# Antibody substitutions against a Berkelbacteria four-helix bundle

A proline set within a helix, where prolines are uncommon, is the most distinctive residue of this site. It belongs to a four-helix bundle protein from Candidatus Berkelbacteria, and the binder is an antibody Fv. Every structure and binding outcome here is a prediction from modeling, not a measurement.

Target: MDIEDLEVYRLSMKLILPIDKLAKLVEIFDRELARNLRKTSRQIPPAIHEGFSKRSSQNEFKRFIGIAMGSSDELTTHIKQVQILQFPNIKEITCLALIEKYKVLSKMLNRLISVIKQKSDF

Starting Fv: VH: QVQLQESGPGLVKPSETLSLTCAVSGYSIEDPDYPGWIRQPPGKGLEWIGSILDEKSTFYNPSLKSRVTISVDTSKNQFSLKLSSVTAADTAVYYCAGVDFVITGFSNWGQGTLVTVSS VL: QSVLTQPPSVSAAPGQKVTISCSGSSSIFGGYLASWYQQLPGTAPKKLIYDRLFTKSGIPDRFSGSKSGTSATLGITGLQTGDEADYYCGTDLDKNNVVFGGGTKLEIK

Predicted complex (target, then binder):
């Protein structure tokens, strides 16, 4: 079993390029928001990978997947800020599509947390 | 590397239906790129025909909407164009192309296929 | 004629510069980034990407683009014979439609 077998990892990696493209358009007008887009998106795959590496502990696996989900939800807020600021070089459909893709990612991460069995050590 | 390849009959009789298929390789048709069709009559400019987001969200050029159907077969990584009731005015090179949903415009184009409508 | 207006042709000598205009109504062109396409004779159109964010180096530095209000401009400096082509501006898929300009033939004389 390899990290690339996790669908949540593959999707989180696949979304890096679209977000970087969005950030480069945003940075023309708002460098701080562009930095937040990049930072938050790039934190998700490493959090998933660390959870996977520590998967012998179900509690650690769930904890890091939860961190990834938190970053995914945070990123949707950053994309909504892009919409609110109405930058002239950015398509509304782009923001809507990226928000939806991260909502799907968050749902998949939540499902993964739910299927990780928790065992009590006596 | 993304590749698009058109296929279909090069000759269609007037009043019949023009039918083309675009095969996609190098990415899944469900990815961020929106597959679509653009045509160019010989010696003339580009005309957008329509684009797909998914099975439920397809957008058509208003001037062609009554005659055009675009569909996707995700299992074959293909999408198709049907244009009904064709006339000589529909003679054109037909391109399939992909739109990046972040970057403006059609970034990936097929080589094009000429469809001639003649009696 | 299209909703986006381009001059039918422009010409210049090798080494010179040229600009190609594209204009439209505020309802079509306001707020959206214009795209430019090069179509060499006998080939499919190729998107001109002026922003290196999206290509590694597919478009030489001598190509530039700008948009102001309802007008967009493609600039080409240091003209070469290989630049002889048809050039199209176009809109994005953002309101159920995509519109192309009528095209501009660039002749290098």
């Amino acid at each position: 079993m390899d990290i690339e077998d996790l669908e949540v990892y593959r999707l989180s990696m696949k979304l890096i390029l679209p977000i970087d493209k969005l950030a480069k358009l945003v940075e023309i007008f708002d460098r701080e928001l562009a930095r937040n887009l990049r930072k938050t998106s790039r934190q998700i795959p490493p959090a998933i990978h660390e959870g996977f590496s520590k998967r012998s502990s179900q509690n650690e696996f769930k904890r890091f997947i939860g961190i990834a989900m938190g970053s995914s939800d945070e990123l949707t807020t950053h994309i909504k800020q892009v919409q609110i600021l109405q930058f002239p070089n950015i398509k509304e459909i782009t923001c809507l599509a990226l928000i939806e893709k991260y909502k799907v990612l968050s749902k998949m991460l939540n499902r993964l947390i739910s299927v990780i069995k928790q065992k009590s050590d006596f | 590397q993304v590749q698009l390849q058109e296929s279909g009959p090069g000759l269609v009789k007037p009043s019949e239906t023009l039918s083309l298929t675009c095969a996609v390789s190098g990415y899944s048709i469900e990815d961020p790129d929106y597959p679509g069709w653009i045509r160019q009559p010989p010696g003339k400019g580009l005309e957008w025909i329509g684009s797909i987001l998914d099975e439920k969200s397809t957008f058509y050029n208003p001037s062609l909407k009554s005659r055009v159907t675009i569909s996707v077969d995700t299992s074959k990584n293909q999408f198709s164009l049907k244009l009904s009731s064709v006339t000589a005015a529909d003679t054109a090179v037909y391109y399939c192309a992909g739109v990046d949903f972040v970057i403006t415009g059609f970034s990936n184009w097929g080589q094009g296929t000429l469809v001639t409508v003649s009696s | 004629q299209s909703v986006l207006t381009q001059p039918p042709s422009v010409s210049a000598a090798p080494g010179q510069k040229v600009t190609i205009s594209c204009s439209g109504s505020s309802s079509i062109f306001g707020g959206y980034l214009a795209s430019w396409y090069q179509q060499l004779p006998g080939t499919a159109p190729k998107k001109l990407i002026y922003d290196r964010l999206f290509t590694k180096s597919g478009i030489p530095d001598r190509f530039s683009g700008s948009k102001s209000g309802t007008s967009a401009t493609l600039g080409i400096t240091g003209l070469q014979t290989g630049d002889e082509a048809d050039y199209y501006c176009g809109t994005d898929l953002d309101k159920n439609n995509v519109v192309f300009g009528g095209g501009t033939k660039l002749e290098i004389k």

H: and L: mark heavy- and light-chain residues, numbered sequentially along each chain; target residues have no prefix. The proline is Pro18. Each design is built on and compared with the best so far, called the working design. Initially this is the starting Fv, which has no reliable modeled pose.

## Design 1: H:Phe101→Leu, H:Thr104→Asn, L:Tyr32→Arg

These three substitutions give a predicted gain and become the working design. A pose emerges in which H:Leu101, in CDR-H3, forms a backbone hydrogen bond to Thr94 and rests against Leu98 and Lys101. H:Asn104 grazes Lys91, Ile93 and Thr94, while L:Arg32 only brushes Lys91. Leucine may fit the helix surface better than a rigid ring, but its effect is not isolated.

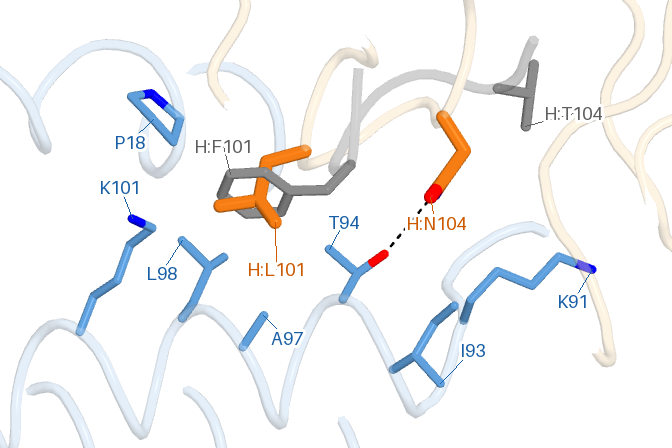
H:Phe101→Leu and H:Thr104→Asn near Lys91, Thr94 and Leu98, with old side chains gray, new ones orange and target residues blue. Throughout, dashed lines are the polar contacts of just the one model drawn; some don't hold up in repeat predictions, and the text doesn't count them.

## Design 2: H:Asp100→Glu, H:Val102→Tyr, L:Leu33→Ser

The result is a large predicted loss, with no dependable pose. In the working design, H:Asp100 forms a salt bridge with Lys21, H:Val102 nestles among Pro18, Lys21, Leu22 and Thr94, and L:Leu33 lies against Asn89. Lengthening the acid, enlarging the valine or shrinking the leucine could each be responsible.

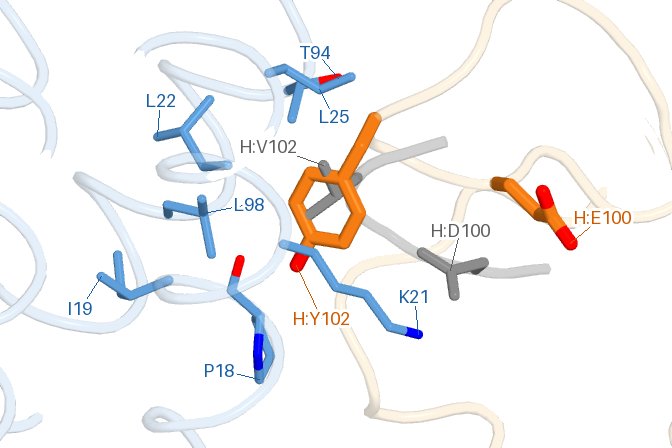
H:Val102→Tyr and H:Asp100→Glu near Pro18, Lys21, Leu22 and Thr94.

## Design 3: L:Leu53→Trp

Predicted binding is essentially unchanged, so leucine stays. Tryptophan keeps this CDR-L2 position's contact with Ile28 and also reaches Asn89. Meanwhile Lys91 gains a contact with L:Asp92 but loses a backbone hydrogen bond from L:Gly31. There seems to be room for a large ring, but no reward.

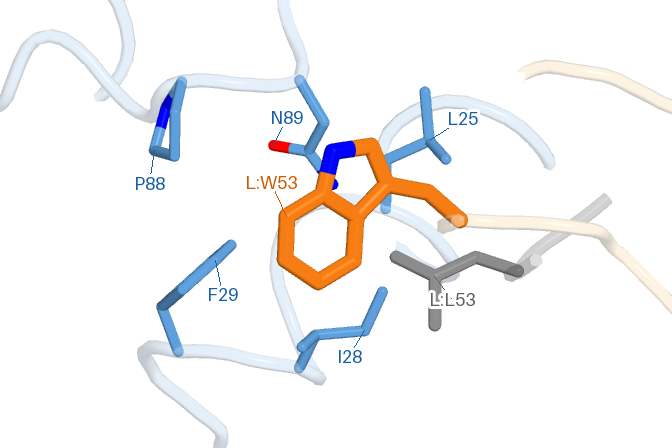
L:Leu53→Trp near Ile28 and Asn89, with the old binder overlaid on the new pose.

## Design 4: L:Arg32→Tyr

Restoring tyrosine brings a predicted gain and is carried forward. Arginine brushes Lys91, whereas tyrosine brushes Ile90 in a shifted pose, where H:Leu101 adds packing on Thr94 and H:Ile103 on Lys21. Lys91 loses its bonds to L:Gly31 and L:Asp92, and Lys101 its hydrogen bond to H:Tyr34. Better CDR-H3 seating, or removal of a positive charge beside a lysine, may outweigh these losses.

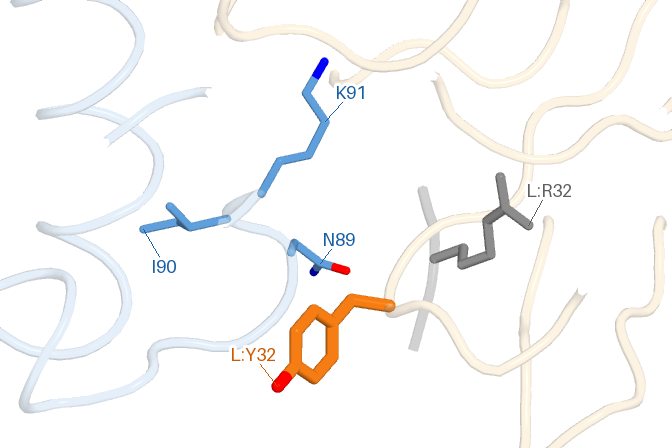
L:Arg32→Tyr beside Asn89, Ile90 and Lys91.

## Design 5: H:Val102→Arg, L:Asp51→Leu, L:Leu53→Asn

A large predicted loss follows, and the Fv has no trustworthy placement. The substitutions remove the valine's packing around Pro18, the light touch of L:Asp51 on Leu25 and the leucine against Ile28. Arginine looks ill suited to a largely nonpolar patch bordered by Lys21, though the blame cannot be separated.

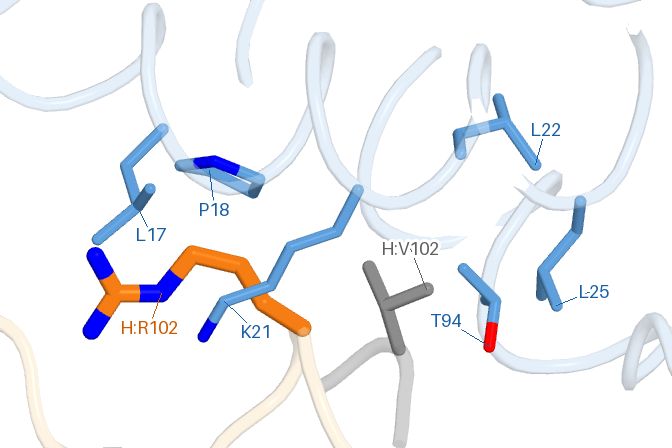
H:Val102→Arg near Pro18, Lys21 and Leu22, overlaid on the earlier design's pose.

## Design 6: H:Leu101→Tyr, H:Ile103→Trp, L:Leu53→Glu

This combination produces a large predicted loss and no credible pose. In the working design, H:Leu101 fits against Thr94, Ala97 and Leu98, H:Ile103 against Lys21, and L:Leu53 against Ile28. Two aromatic rings may crowd CDR-H3, and glutamate is a poor chemical match for isoleucine.

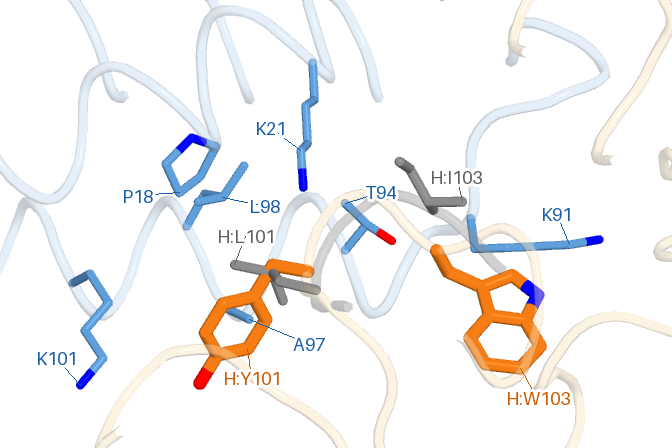
H:Leu101→Tyr and H:Ile103→Trp near Lys21, Thr94, Ala97 and Leu98.

## Design 7: H:Val102→Trp, H:Asn104→Glu

The pair leads to a large predicted loss, leaving the pose unresolved. Tryptophan must occupy the space valine fills between Pro18, Leu22 and Thr94, while glutamate replaces an asparagine that only skims Lys91. Disturbed packing is plausible, but either substitution could contribute.

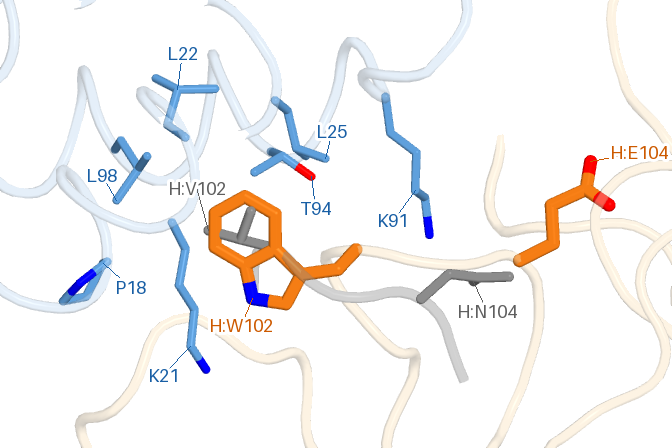
H:Val102→Trp and H:Asn104→Glu near Pro18, Leu22, Lys91 and Thr94.

## Design 8: L:Asp51→Phe, L:Leu53→Trp

Together these cause a large predicted loss. L:Asp51 lightly touches Leu25, but phenylalanine finds no lasting contact, and position L:53 moves from Ile28 to Leu25. Tryptophan alone is neutral in design 3, albeit on an earlier background, so suspicion falls on replacing the aspartate.

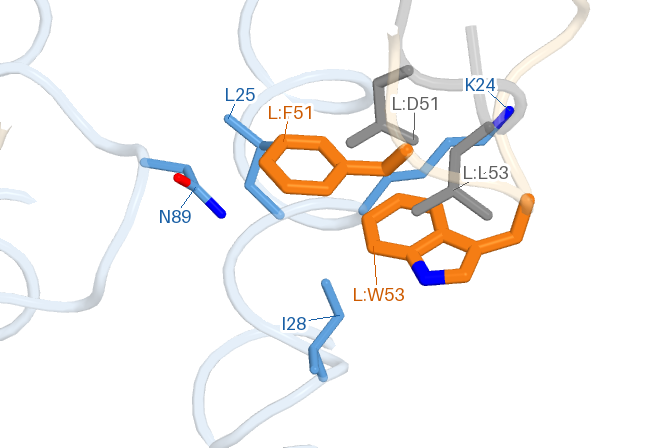
L:Leu53→Trp and L:Asp51→Phe near Leu25 and Ile28.

## Design 9: H:Val102→Trp, L:Leu53→Gln

The model returns a large predicted loss. H:Trp102 keeps the valine's partners and adds Leu25, which L:Gln53 also contacts in place of Ile28. New contacts form at Ile93 and Lys91, including a salt bridge from L:Asp92. However, H:Asp100 loses its salt bridge to Lys21, H:Leu101 leaves Leu98 and H:Ile103 leaves Lys21. The bulky ring may displace its neighbors.

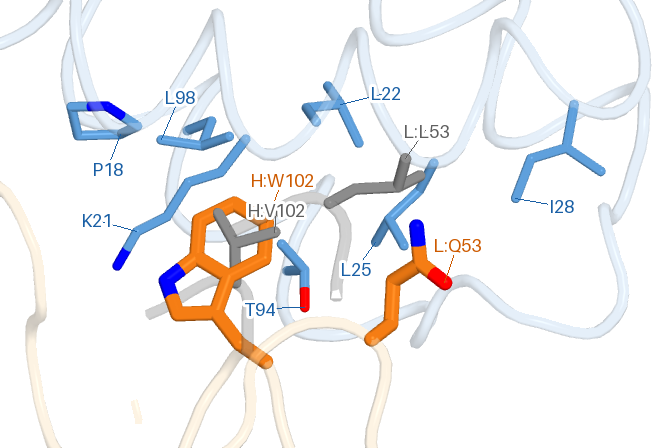
H:Val102→Trp and L:Leu53→Gln near Pro18, Lys21, Leu25 and Ile28.

## Design 10: H:Asp100→Glu

One extra methylene yields a large predicted loss. Aspartate makes a salt bridge with Lys21 and a backbone hydrogen bond to Lys91; glutamate makes neither and merely grazes Lys21. Since the charge is the same, side-chain length appears decisive. This substitution could by itself account for design 2.

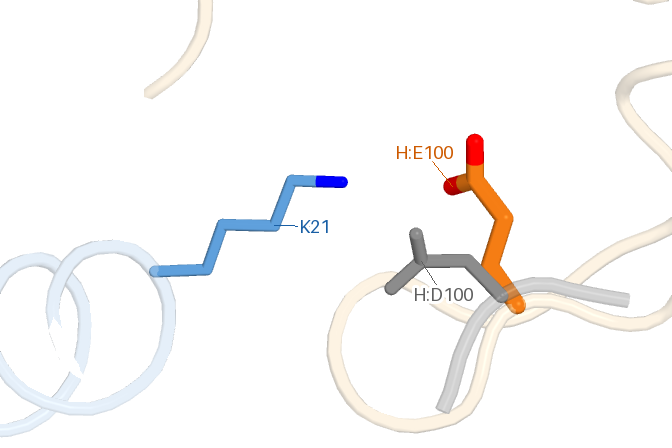
H:Asp100→Glu beside Lys21.

## Design 11: H:Ile103→Tyr

The prediction stays about level, and isoleucine is retained. Tyrosine keeps the Lys21 contact and extends to Leu25. H:Pro32 gains packing on Lys101 and L:Leu93 a backbone hydrogen bond to Lys91, but L:Phe54 loses Lys21 and Lys24. The ring seems to trade one set of contacts for another.

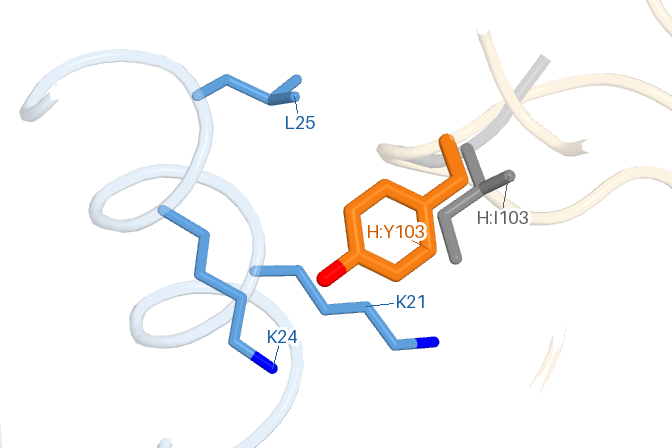
H:Ile103→Tyr near Lys21, Lys24 and Leu25.

## Design 12: H:Asn104→Asp

Aspartate here gives a predicted loss. A glancing contact with Lys91 becomes a salt bridge, and L:Asp92 bridges to the same lysine. These contacts do not explain the result. One possibility is that taking the charge out of water costs more than the pairing returns.

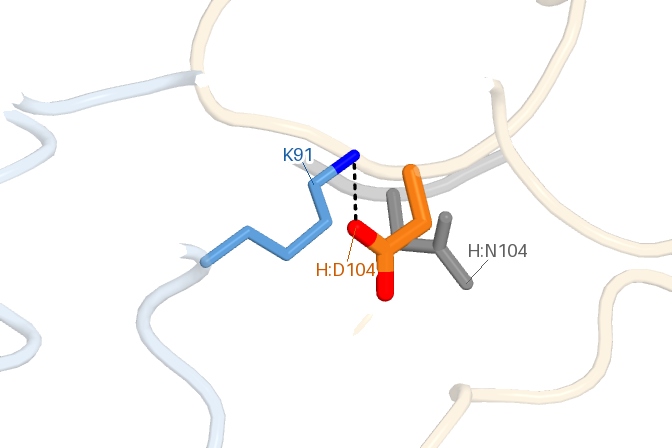
H:Asn104→Asp beside Lys91.

## Design 13: H:Leu53→Asn, H:Asp100→Ser, L:Leu33→Ile

The outcome is a large predicted loss without a convincing pose. Serine cannot reproduce the aspartate's salt bridge to Lys21, which fits the sensitivity seen in design 10. Yet the packing of H:Leu53 on Ile93 and of L:Leu33 on Asn89 is altered too, so the cause remains uncertain.

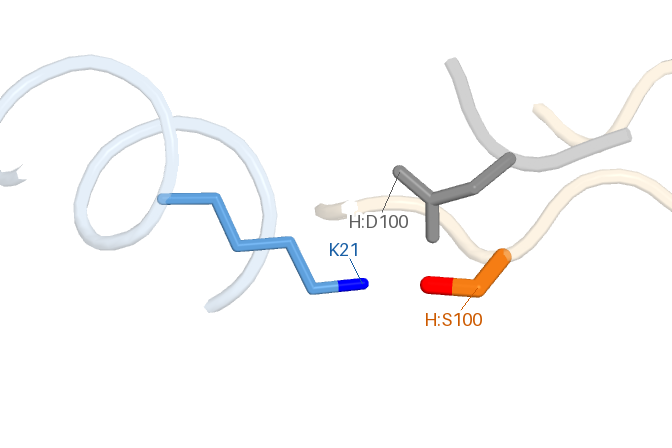
H:Asp100→Ser beside Lys21, overlaid on the earlier design's pose.

## Design 14: H:Val102→Ala, L:Tyr32→Trp, L:Asp92→Glu

A large predicted loss accompanies this trio, and no stable placement emerges. Alanine probably underfills the valine's space by Pro18 and Leu22. The light-chain substitutions also enlarge a residue that skims Ile90 and another that leans on Lys91, possibly crowding that target loop.

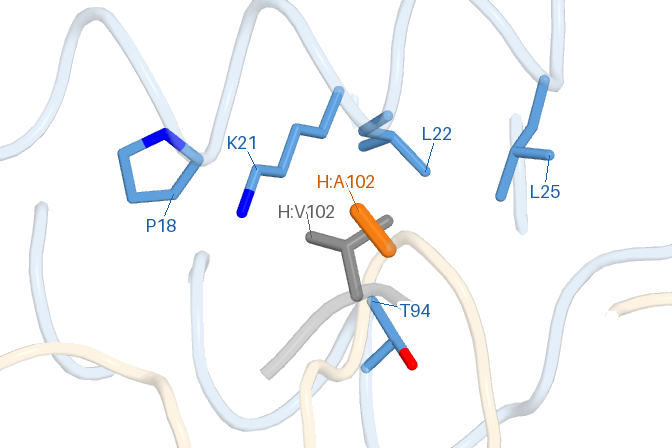
H:Val102→Ala near Pro18, Lys21, Leu22 and Thr94.

## Design 15: L:Leu53→Gln

Glutamine leaves predicted binding about where it is and is not kept. It lies against Ile28 as leucine does, and H:Tyr34 regains its hydrogen bond to Lys101. This tolerance points to H:Trp102 as the likely source of the loss in design 9.

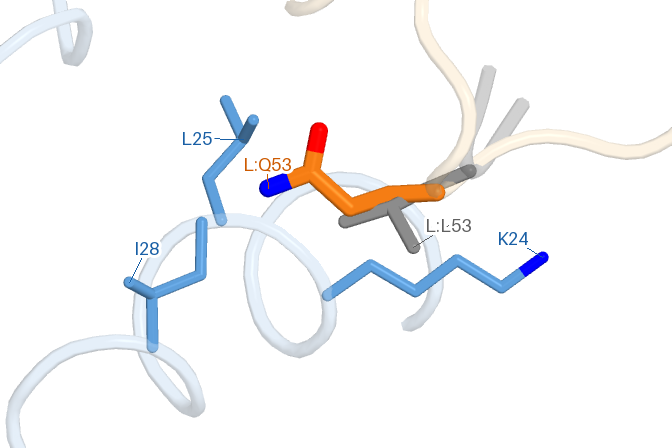
L:Leu53→Gln near Lys24, Leu25 and Ile28.

## Design 16: H:Tyr34→Gly, H:Val102→Ser, L:Asp94→Tyr

These substitutions bring a large predicted loss, with the pose undetermined. H:Tyr34 only brushes Ala97 and Lys101, and L:Asp94 only brushes Ile93, whereas the valine is closely packed. Small, polar serine is thus a natural suspect, although glycine could also loosen CDR-H1.

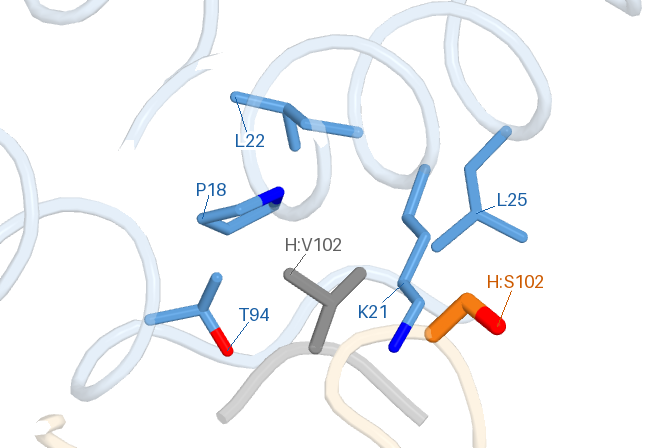
H:Val102→Ser near Pro18, Leu22 and Thr94, overlaid on the earlier design's pose.

## Design 17: L:Leu93→Asp, L:Asn97→Asp

Two aspartates in CDR-L3 deliver a large predicted gain and enter the working design. Neither holds a steady target contact: position L:93 gives up faint contacts with Lys91 and Ile93, and L:97 has none to begin with. Neighboring L:Asp92 gains a salt bridge to Lys91, but that bridge also appears in designs 9 and 12, so it is an incomplete explanation. The pair may reshape the loop or attract the lysine-rich surface from a distance.

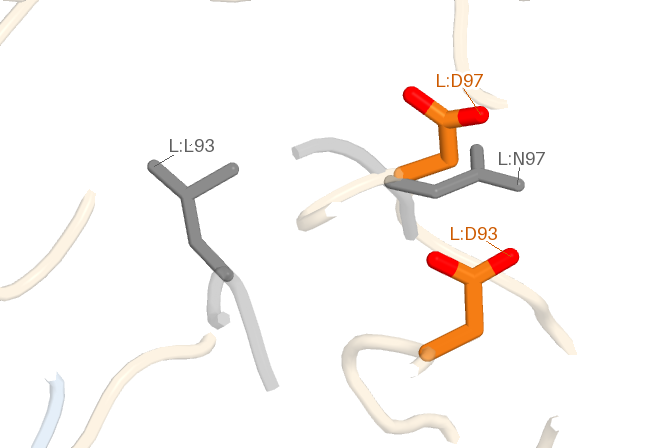
L:Leu93→Asp and L:Asn97→Asp, with the old binder overlaid on the new pose and no target residue near enough to draw.

## The resulting Fv

Design 17 is the best overall, with a confidently modeled interface and a large predicted gain over the start. It carries H:Phe101→Leu, H:Thr104→Asn, L:Leu93→Asp and L:Asn97→Asp.

Final Fv: VH: QVQLQESGPGLVKPSETLSLTCAVSGYSIEDPDYPGWIRQPPGKGLEWIGSILDEKSTFYNPSLKSRVTISVDTSKNQFSLKLSSVTAADTAVYYCAGVDLVINGFSNWGQGTLVTVSS VL: QSVLTQPPSVSAAPGQKVTISCSGSSSIFGGYLASWYQQLPGTAPKKLIYDRLFTKSGIPDRFSGSKSGTSATLGITGLQTGDEADYYCGTDDDKNDVVFGGGTKLEIK

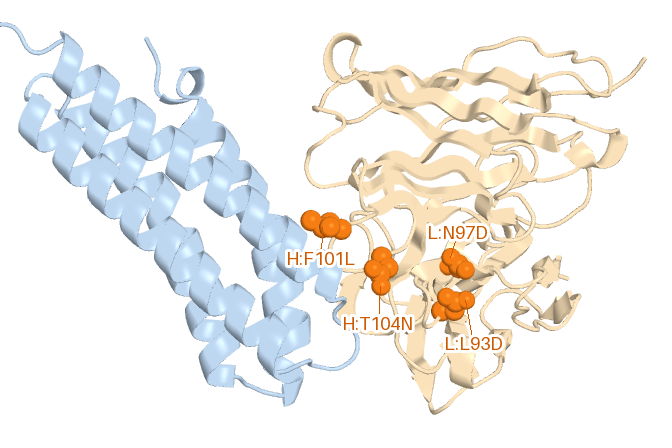
The final complex, with the target pale blue, the binder pale orange and side chains that differ from the start as orange spheres.

## What this target wants

The predictions favor a CDR-H3 with compact aliphatic side chains: H:Leu101 against Thr94, Ala97 and Leu98, and H:Val102 among Pro18, Lys21, Leu22 and Thr94. Every design replacing that valine, with something larger or smaller, shows a large predicted loss, though always alongside other substitutions. Next to them, the short acid H:Asp100 pairs with Lys21, and even glutamate is disfavored.

Around this core, H:Asp31 pairs with Lys14 and L:Asp92 with Lys91. H:Pro32 meets Pro18, H:Phe59 covers Ile93, L:Phe54 lies across Lys21, Lys24 and Leu25, and L:Tyr32 and L:Leu33 rest on Asn89. Positions L:53 and H:103 accept some variation without predicted benefit.

The models also favor added negative charge in CDR-L3, but placement matters: neutral asparagine is preferred to aspartate at H:104. They argue against arginine at L:32, replacing L:Asp51 with a hydrophobic residue, and adding bulk that gains contacts at the expense of the CDR-H3 fit.